Editing a minibinder against a HigA family antidote protein

The starting design is an 81-residue minibinder that lays two helices against its target, a HigA family addiction module antidote protein from Enterobacterales.

Target: MSTEKSEPTTVGEMLNEEFLIPLNISPNELAALMGTSHERIRLIIENGQRLTPEEAMLFSEIFSTDVLFWTRLQKIHDAWASK

Starting design: MKKKKSSKKKKIRLIRKKLKRLVERKIKRAFKRIIKLIAEAAEAEDPEEAEIIAESIEIWEELYIFFARIYSTIKFLRKQQ

In silico complex, binder last:
Amino acid sequence: MSTEKSEPTTVGEMLNEEFLIPLNISPNELAALMGTSHERIRLIIENGQRLTPEEAMLFSEIFSTDVLFWTRLQKIHDAWASK
Amino acid sequence: MKKKKSSKKKKIRLIRKKLKRLVERKIKRAFKRIIKLIAEAAEAEDPEEAEIIAESIEIWEELYIFFARIYSTIKFLRKQQ
């Protein structure tokens, strides 16, 4: 719940709240699909870590979103945080 | 390698199919978020804050359009049955 100073949705929040939870996909299952570690997914979700370009493309492939969707979301939050 | 890649593709297809079942709910959630962000933008005191909110609105609009396209496709296919 990061609404103070109108904080934009993080990529981790978007991933977890709009995709993983509604689809009943665990972080472990997502990690397997991406070929990465369970801990990496937790860092993205819980610690708000930024995606690599490869990870953003994988999210787009897995969820069938636009290829730049995740990258733009990240850039918006980056701009907010740099203030 | 071939077996692992085939299993991954099958899993992704199931995820996408499940997304299609949830599409109507997702459209409603995205719309509610957009309305809330518009209200926040109207109350923003800092132009840079207002711009960030406007960009956030664009993201949720893209998500709304994404699900709306899926919904329209589903309704079209159901009419053909």
């Amino acid at each position: 719940m990061s609404t103070e100073k109108s904080e934009p949705t993080t990529v981790g929040e978007m991933l977890n709240e709009e995709f993983l939870i509604p689809l009943n996909i665990s972080p472990n299952e997502l990690a397997a699909l991406m070929g990465t570690s369970h801990e990496r997914i937790r860092l993205i979700i819980e610690n708000g870590q930024r995606l690599t370009p490869e990870e953003a493309m994988l999210f787009s492939e897995i969820f069938s979103t636009d290829v730049l969707f995740w990258t733009r979301l990240q850039k918006i939050h980056d701009a907010w945080a740099s203030k | 390698m071939k077996k692992k890649k085939s299993s991954k593709k099958k899993k992704i297809r199931l995820i996408r199919k499940k997304l299609k079942r949830l599409v109507e709910r997702k459209i409603k959630r995205a719309f509610k978020r957009i309305i809330k962000l518009i209200a926040e933008a109207a109350e923003a005191e800092d132009p840079e804050e207002a711009e960030i909110i406007a960009e956030s609105i664009e993201i949720w609009e893209e998500l709304y359009i994404f699900f709306a396209r899926i919904y329209s496709t589903i309704k079209f296919l159901r009419k053909q049955q």

On the binder's first helix, I12, I15, L19 and L22 cover a hydrophobic patch that includes the target's F19, P22, L23, I25, I62 and F63, while binder K26 and R29 pair with target E18. The second helix runs from target P8 and W80 past I76 and F69 to S64 and T65. All structures and binding changes here are computed by a prediction model, not measured.

The first variant, K8I with L22Y, appears to impair predicted binding. Binder K8 grazes target L33, and L22 rests on target P22 and L23. Tyrosine may be too bulky there, but the variant has no reliable pose to check.

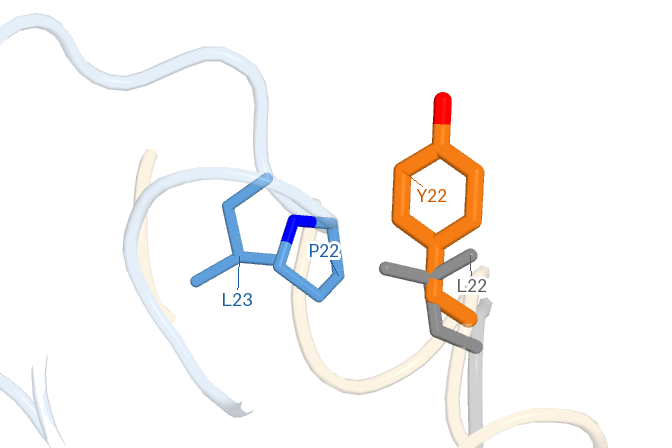
L22Y beside target P22 and L23, with the old side chain gray, the new one orange and target residues blue. In every panel, a dashed line is a polar contact in that particular model; a bond that most other predictions lack is treated as absent in the text.

Here E48R and E49L keep predicted binding about steady. R48 retains the glutamate's packing on target K83 and adds a hydrogen bond to target S82, while L49 settles on target S6. These peripheral contacts seem to count for little.

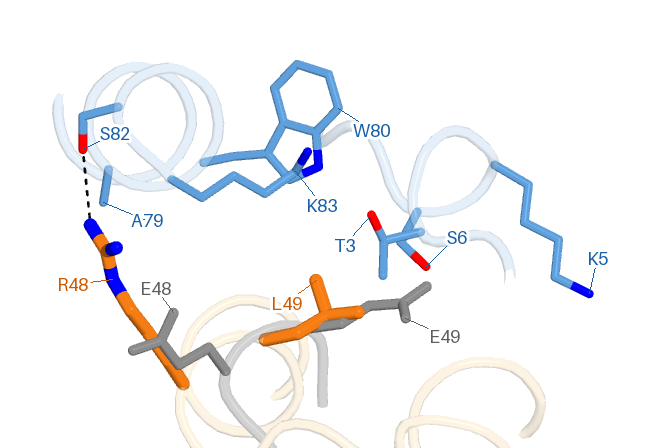
E48R and E49L near target K5, S6, S82 and K83.

When E49Y and F66L are applied, modelled binding should persist roughly unchanged. Y49 gains packing on target K5, S6 and W80 and a hydrogen bond to the S6 backbone. The smaller L66 only brushes target S64 and T65, where phenylalanine packs, and binder R33 loses its hydrogen bond to target T9. Gains and losses may cancel.

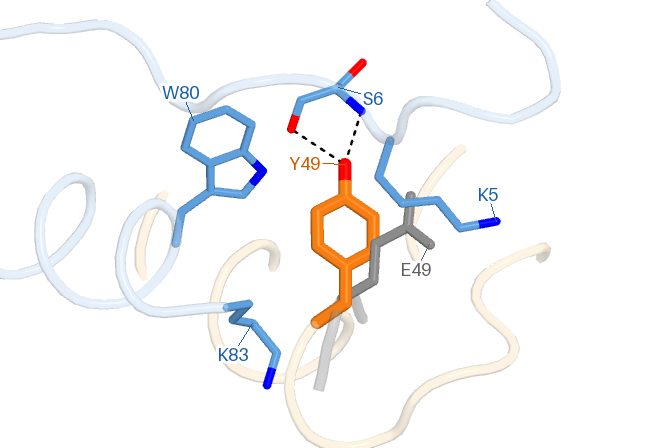
E49Y with target K5, S6, W80 and K83.

For L22F, E49D and I59L, the model says the interface weakens. In the lead, binder I59 sits against target F69, R72, L73 and I76, where a differently branched side chain might fit less well. With three edits and no trustworthy pose, the cause stays open.

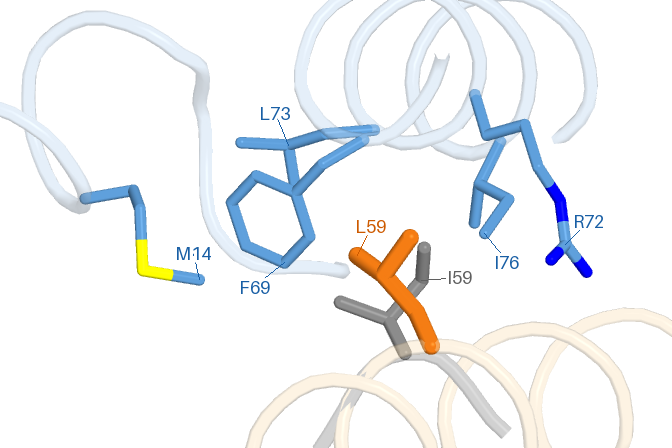
I59L among target M14, F69, R72, L73 and I76.

Put simply, L22F, E48D and L63I should make this binder stick less tightly in the model. The pose is again uncertain. Binder L63 originally contacts target F69, but the recurring feature is an aromatic at binder position 22, which suggests limited room beside target P22 and L23.

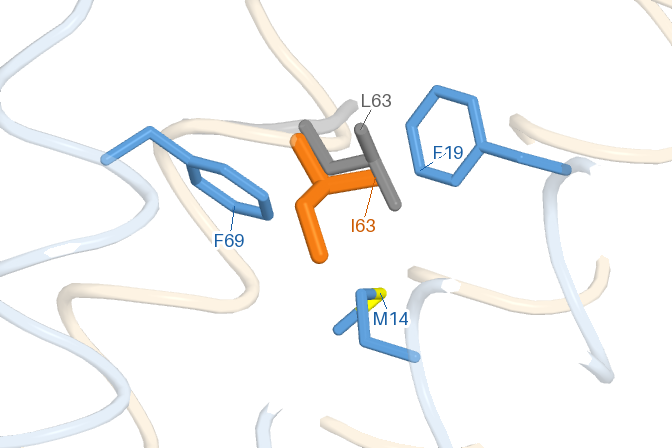
L63I near target M14, F19 and F69.

The thing to know about K26D with S56A is that it weakens the predicted interaction. Binder K26 forms a salt bridge and a backbone hydrogen bond with target E18, whereas S56 hardly reaches the target. Aspartate could be repelled by that glutamate, though no dependable pose confirms it.

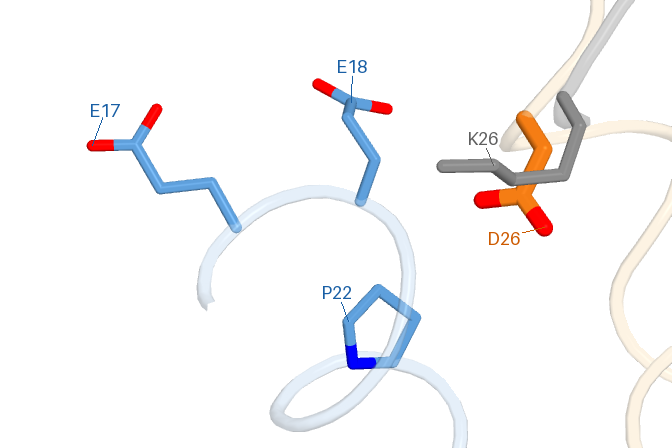
K26D beside target E17, E18 and P22.

E49D, I53Y and F66Y together appear to impair computed binding. Of the original binder residues, only F66 makes firm contact, on target S64 and T65. Its new hydroxyl may be hard to accommodate, but the placement is too uncertain to tell.

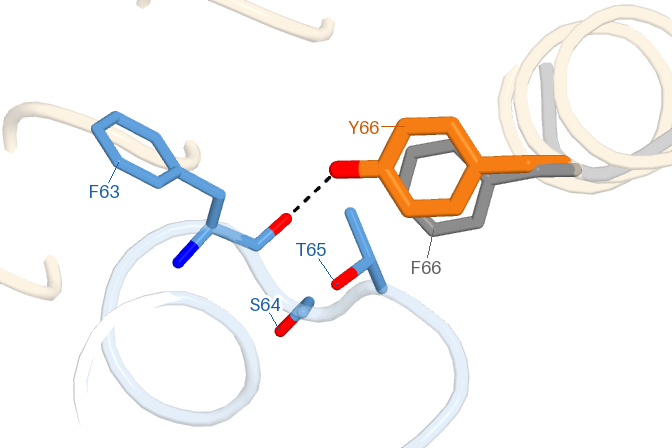
F66Y with target F63, S64 and T65.

Here I15L and L19I lower predicted binding and leave the pose unresolved. Binder I15 fits against target I25, I62 and F63, and binder L19 against target F19 and L23. Both edits preserve size and hydrophobicity, so side-chain shape may matter on this patch.

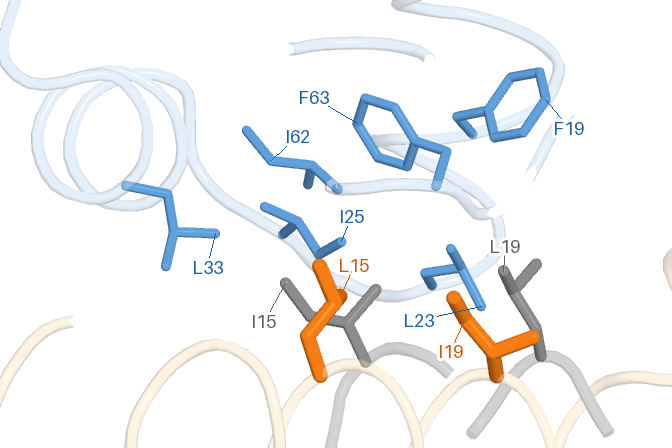
I15L and L19I by target F19, L23, I25, I62 and F63.

When L19V and E48Q are applied, modelled binding should weaken. No convincing pose emerges. Binder position 48 has already tolerated arginine, so suspicion falls on valine, which is shorter than leucine and less suited to a helix.

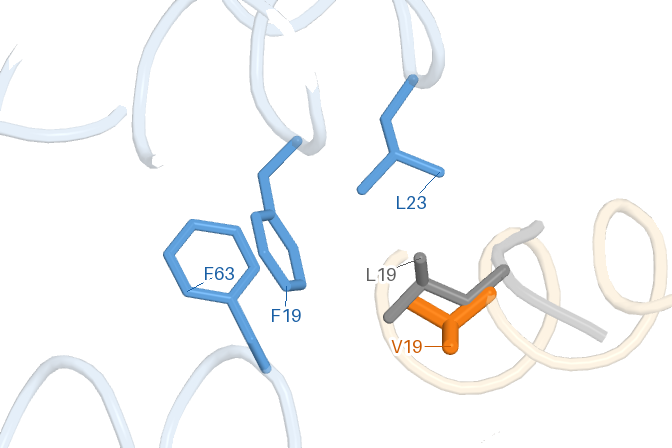
L19V near target F19, L23 and F63.

For K10R with K26L, the model says the interface strengthens greatly. Binder position 10 has no stable contact before or after. L26 gives up lysine's bonds to target E18 and lies on target P22, a nonpolar ring that suits leucine. Binder R29 gains a hydrogen bond to the target E17 backbone, and binder L63 and F67 reach target F19, while binder L19 and L22 lose packing. This resettling probably stems from K26L, though neither edit is tested alone. Both carry forward into the current lead.

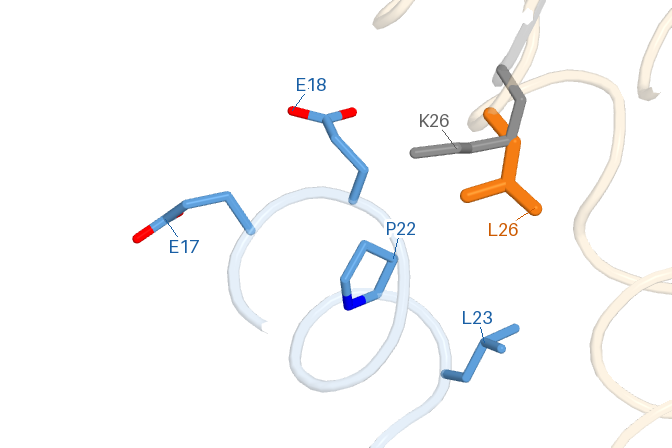
K26L with target E17, E18, P22 and L23.

Put simply, I12Q and E49Q are predicted to make the binder stick far less tightly. Q49 picks up target S6, but polar Q12 only skims target I62, where isoleucine packs. Binder I15 loses target F63, and binder R16 and K18 lose their hydrogen bonds to the target backbone, suggesting that the first helix loosens.

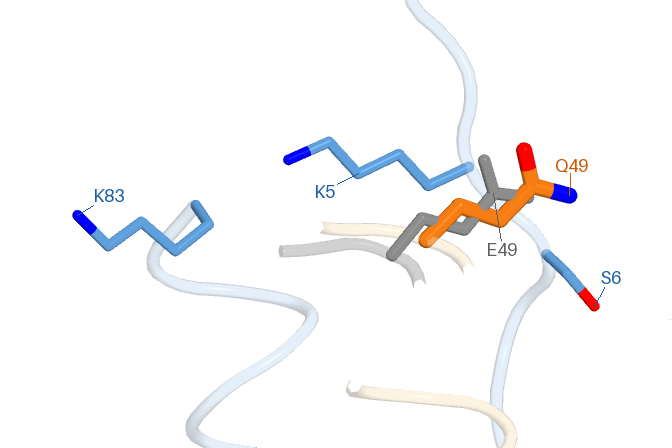
E49Q near target K5, S6 and K83.

The thing to know about I12K with I52S is that it weakens the computed interaction. K12 trades packing on target I62 for a salt bridge with target E61, and S52 trades target P8 and W80 for a hydrogen bond to the target S6 backbone. The polar links apparently fail to repay the lost hydrophobic contact.

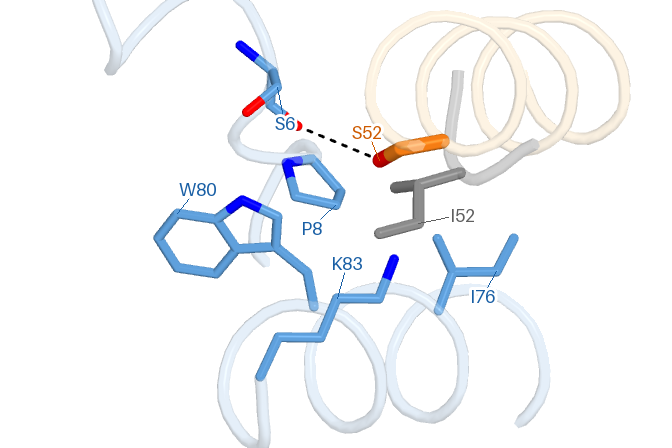
I52S with target S6, P8, I76, W80 and K83.

R16D and F67Q appear to impair predicted binding severely. Aspartate cannot donate arginine's hydrogen bond to the target E61 backbone, and glutamine abandons the aromatic contact with target F19. Binder K11 and I15 also lose packing. Either edit could be responsible.

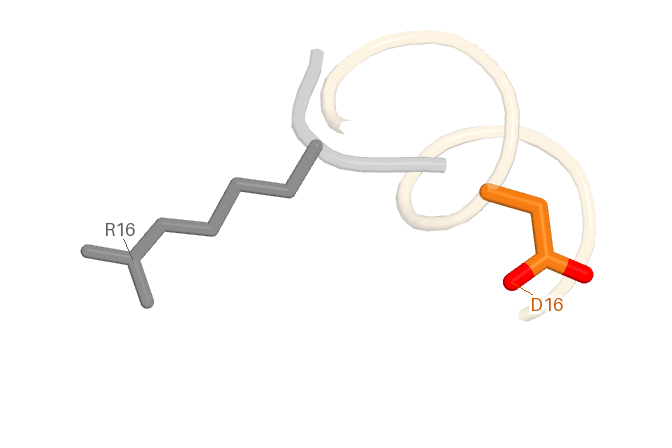
R16D, with the old binder laid onto the new pose and no target residue close enough to draw.

Here R29M and F66Y lower predicted binding sharply. M29 touches target E18 but cannot reproduce arginine's salt bridge to it or the hydrogen bond to the target E17 backbone. Y66 keeps target T65 and loses S64. The missing charge is a plausible cause, although F66Y has now appeared in two weaker variants.

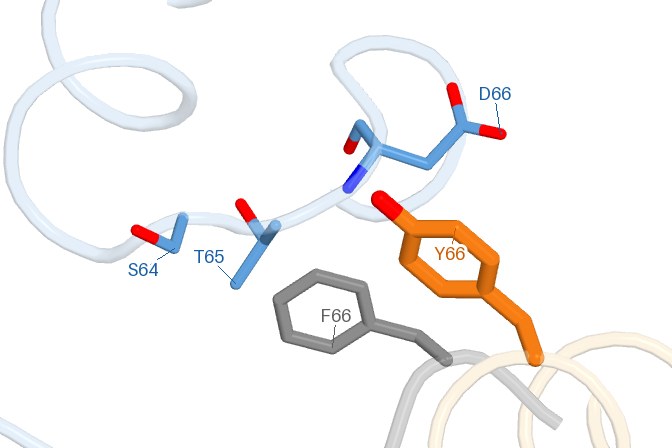
F66Y near target S64, T65 and D66, with the old binder laid onto the new pose.

When L19S and E49D are applied, modelled binding should weaken greatly. D49 gains a salt bridge with target K83, while S19 loses leucine's light touch on target L23 and F63. So small a contact change hardly explains the drop; leucine may also support the binder's own fold.

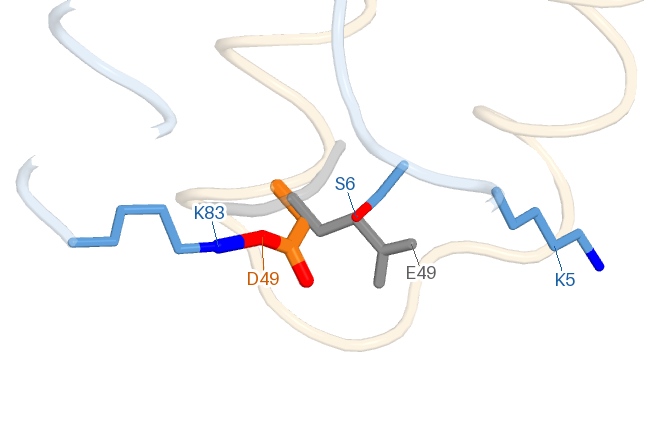
E49D with target K5, S6 and K83.

For R16Q with I59Y, the model says the interface weakens greatly. Q16 keeps the hydrogen bond to the target E61 backbone. Y59 leaves target R72, but adds packing on target T9 and M14 and hydrogen bonds to the target T9 and T10 backbone. These contacts do not explain the loss, though the ring's bulk or the missing arginine charge might.

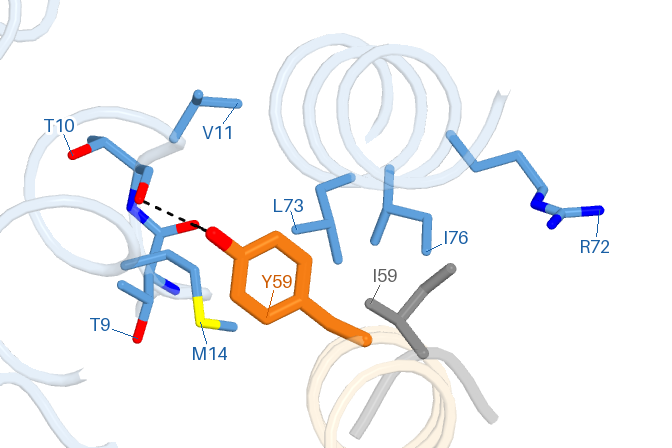
I59Y among target T9, T10, M14, R72, L73 and I76.

Put simply, S7E, K18L and E55A are expected to make the binder stick more tightly. Binder position 7 stays clear of the target. L18 loses lysine's backbone hydrogen bond but keeps a hydrophobic contact with target L23. A55 touches target P8, whereas the glutamate lay on target I76. Binder I52 gains target K5 and E7, and binder S56 bonds to the target T9 backbone, so alanine may let this stretch approach more closely. All three edits join the current lead, with none singled out.

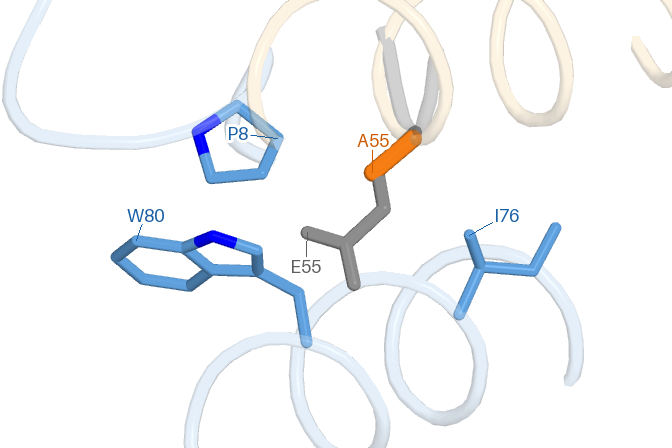
E55A near target P8, I76 and W80, with the old binder laid onto the new pose.

The thing to know about L63A with I74V is that it strengthens the predicted interaction. Binder position 74 makes no lasting contact either way. Leucine at 63 touches target M14, E18, F19 and F69, while alanine keeps only M14. Yet binder L19 now packs on target L23 and F63, binder R29 reaches target P22, and binder R69 is no longer close to the like-charged target R72. Less bulk may let the helices seat better, though the edits are not separated. Both are kept.

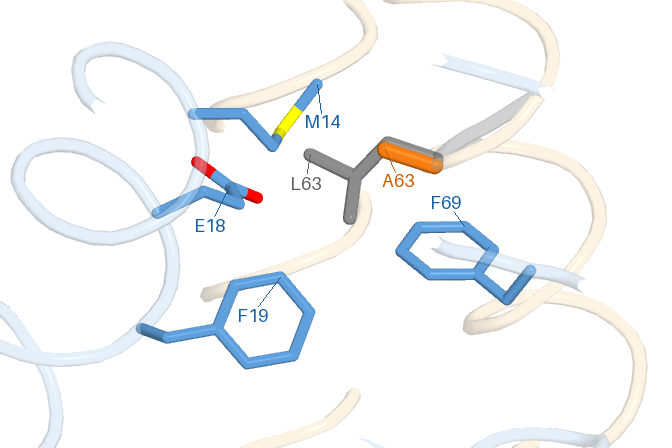
L63A with target M14, E18, F19 and F69.

This last variant is the best of the run, with a confidently modelled interface and far better predicted binding than the start. It carries S7E, K10R, K18L, K26L, E55A, L63A and I74V.

Final design: MKKKKSEKKRKIRLIRKLLKRLVERLIKRAFKRIIKLIAEAAEAEDPEEAEIIAASIEIWEEAYIFFARIYSTVKFLRKQQ

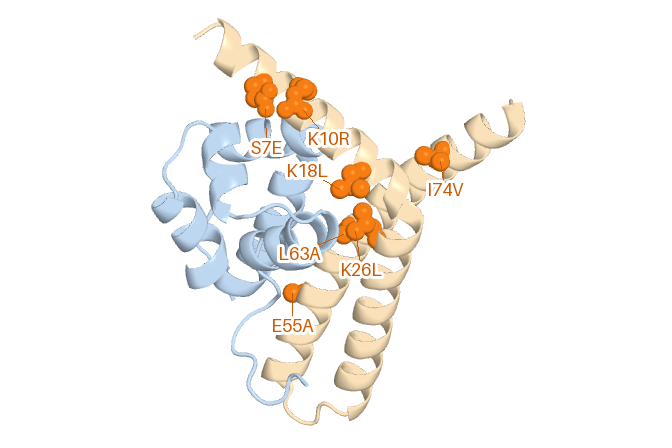
The final complex, with the target pale blue, the binder pale orange and side chains that differ from the start as orange spheres.

The predictions favor aliphatic side chains along the first helix: binder I12 and I15 over target I62 and its neighbors, L18 and L19 on target L23, and L26 on target P22. Arginines at binder positions 16 and 29 supply hydrogen bonds to the target backbone, with R29 also pairing with target E18. On the second helix, the favored pattern is I52 against target P8 and W80, I59 against target I76, W60 over target M14, E62 paired with target R72, and F66 and F67 around target F19, with small residues at 55 and 63.

Since edits always come in groups, the cautions are inferences. The predictions disfavor polar residues at binder positions 12, 19, 52 and 67, aromatics at 22, tyrosine at 59 or 66, acids at 16 or 26, loss of R29, and even conservative swaps at 15 and 19. Extra contacts from binder positions 48 and 49 bring no evident gain in predicted binding.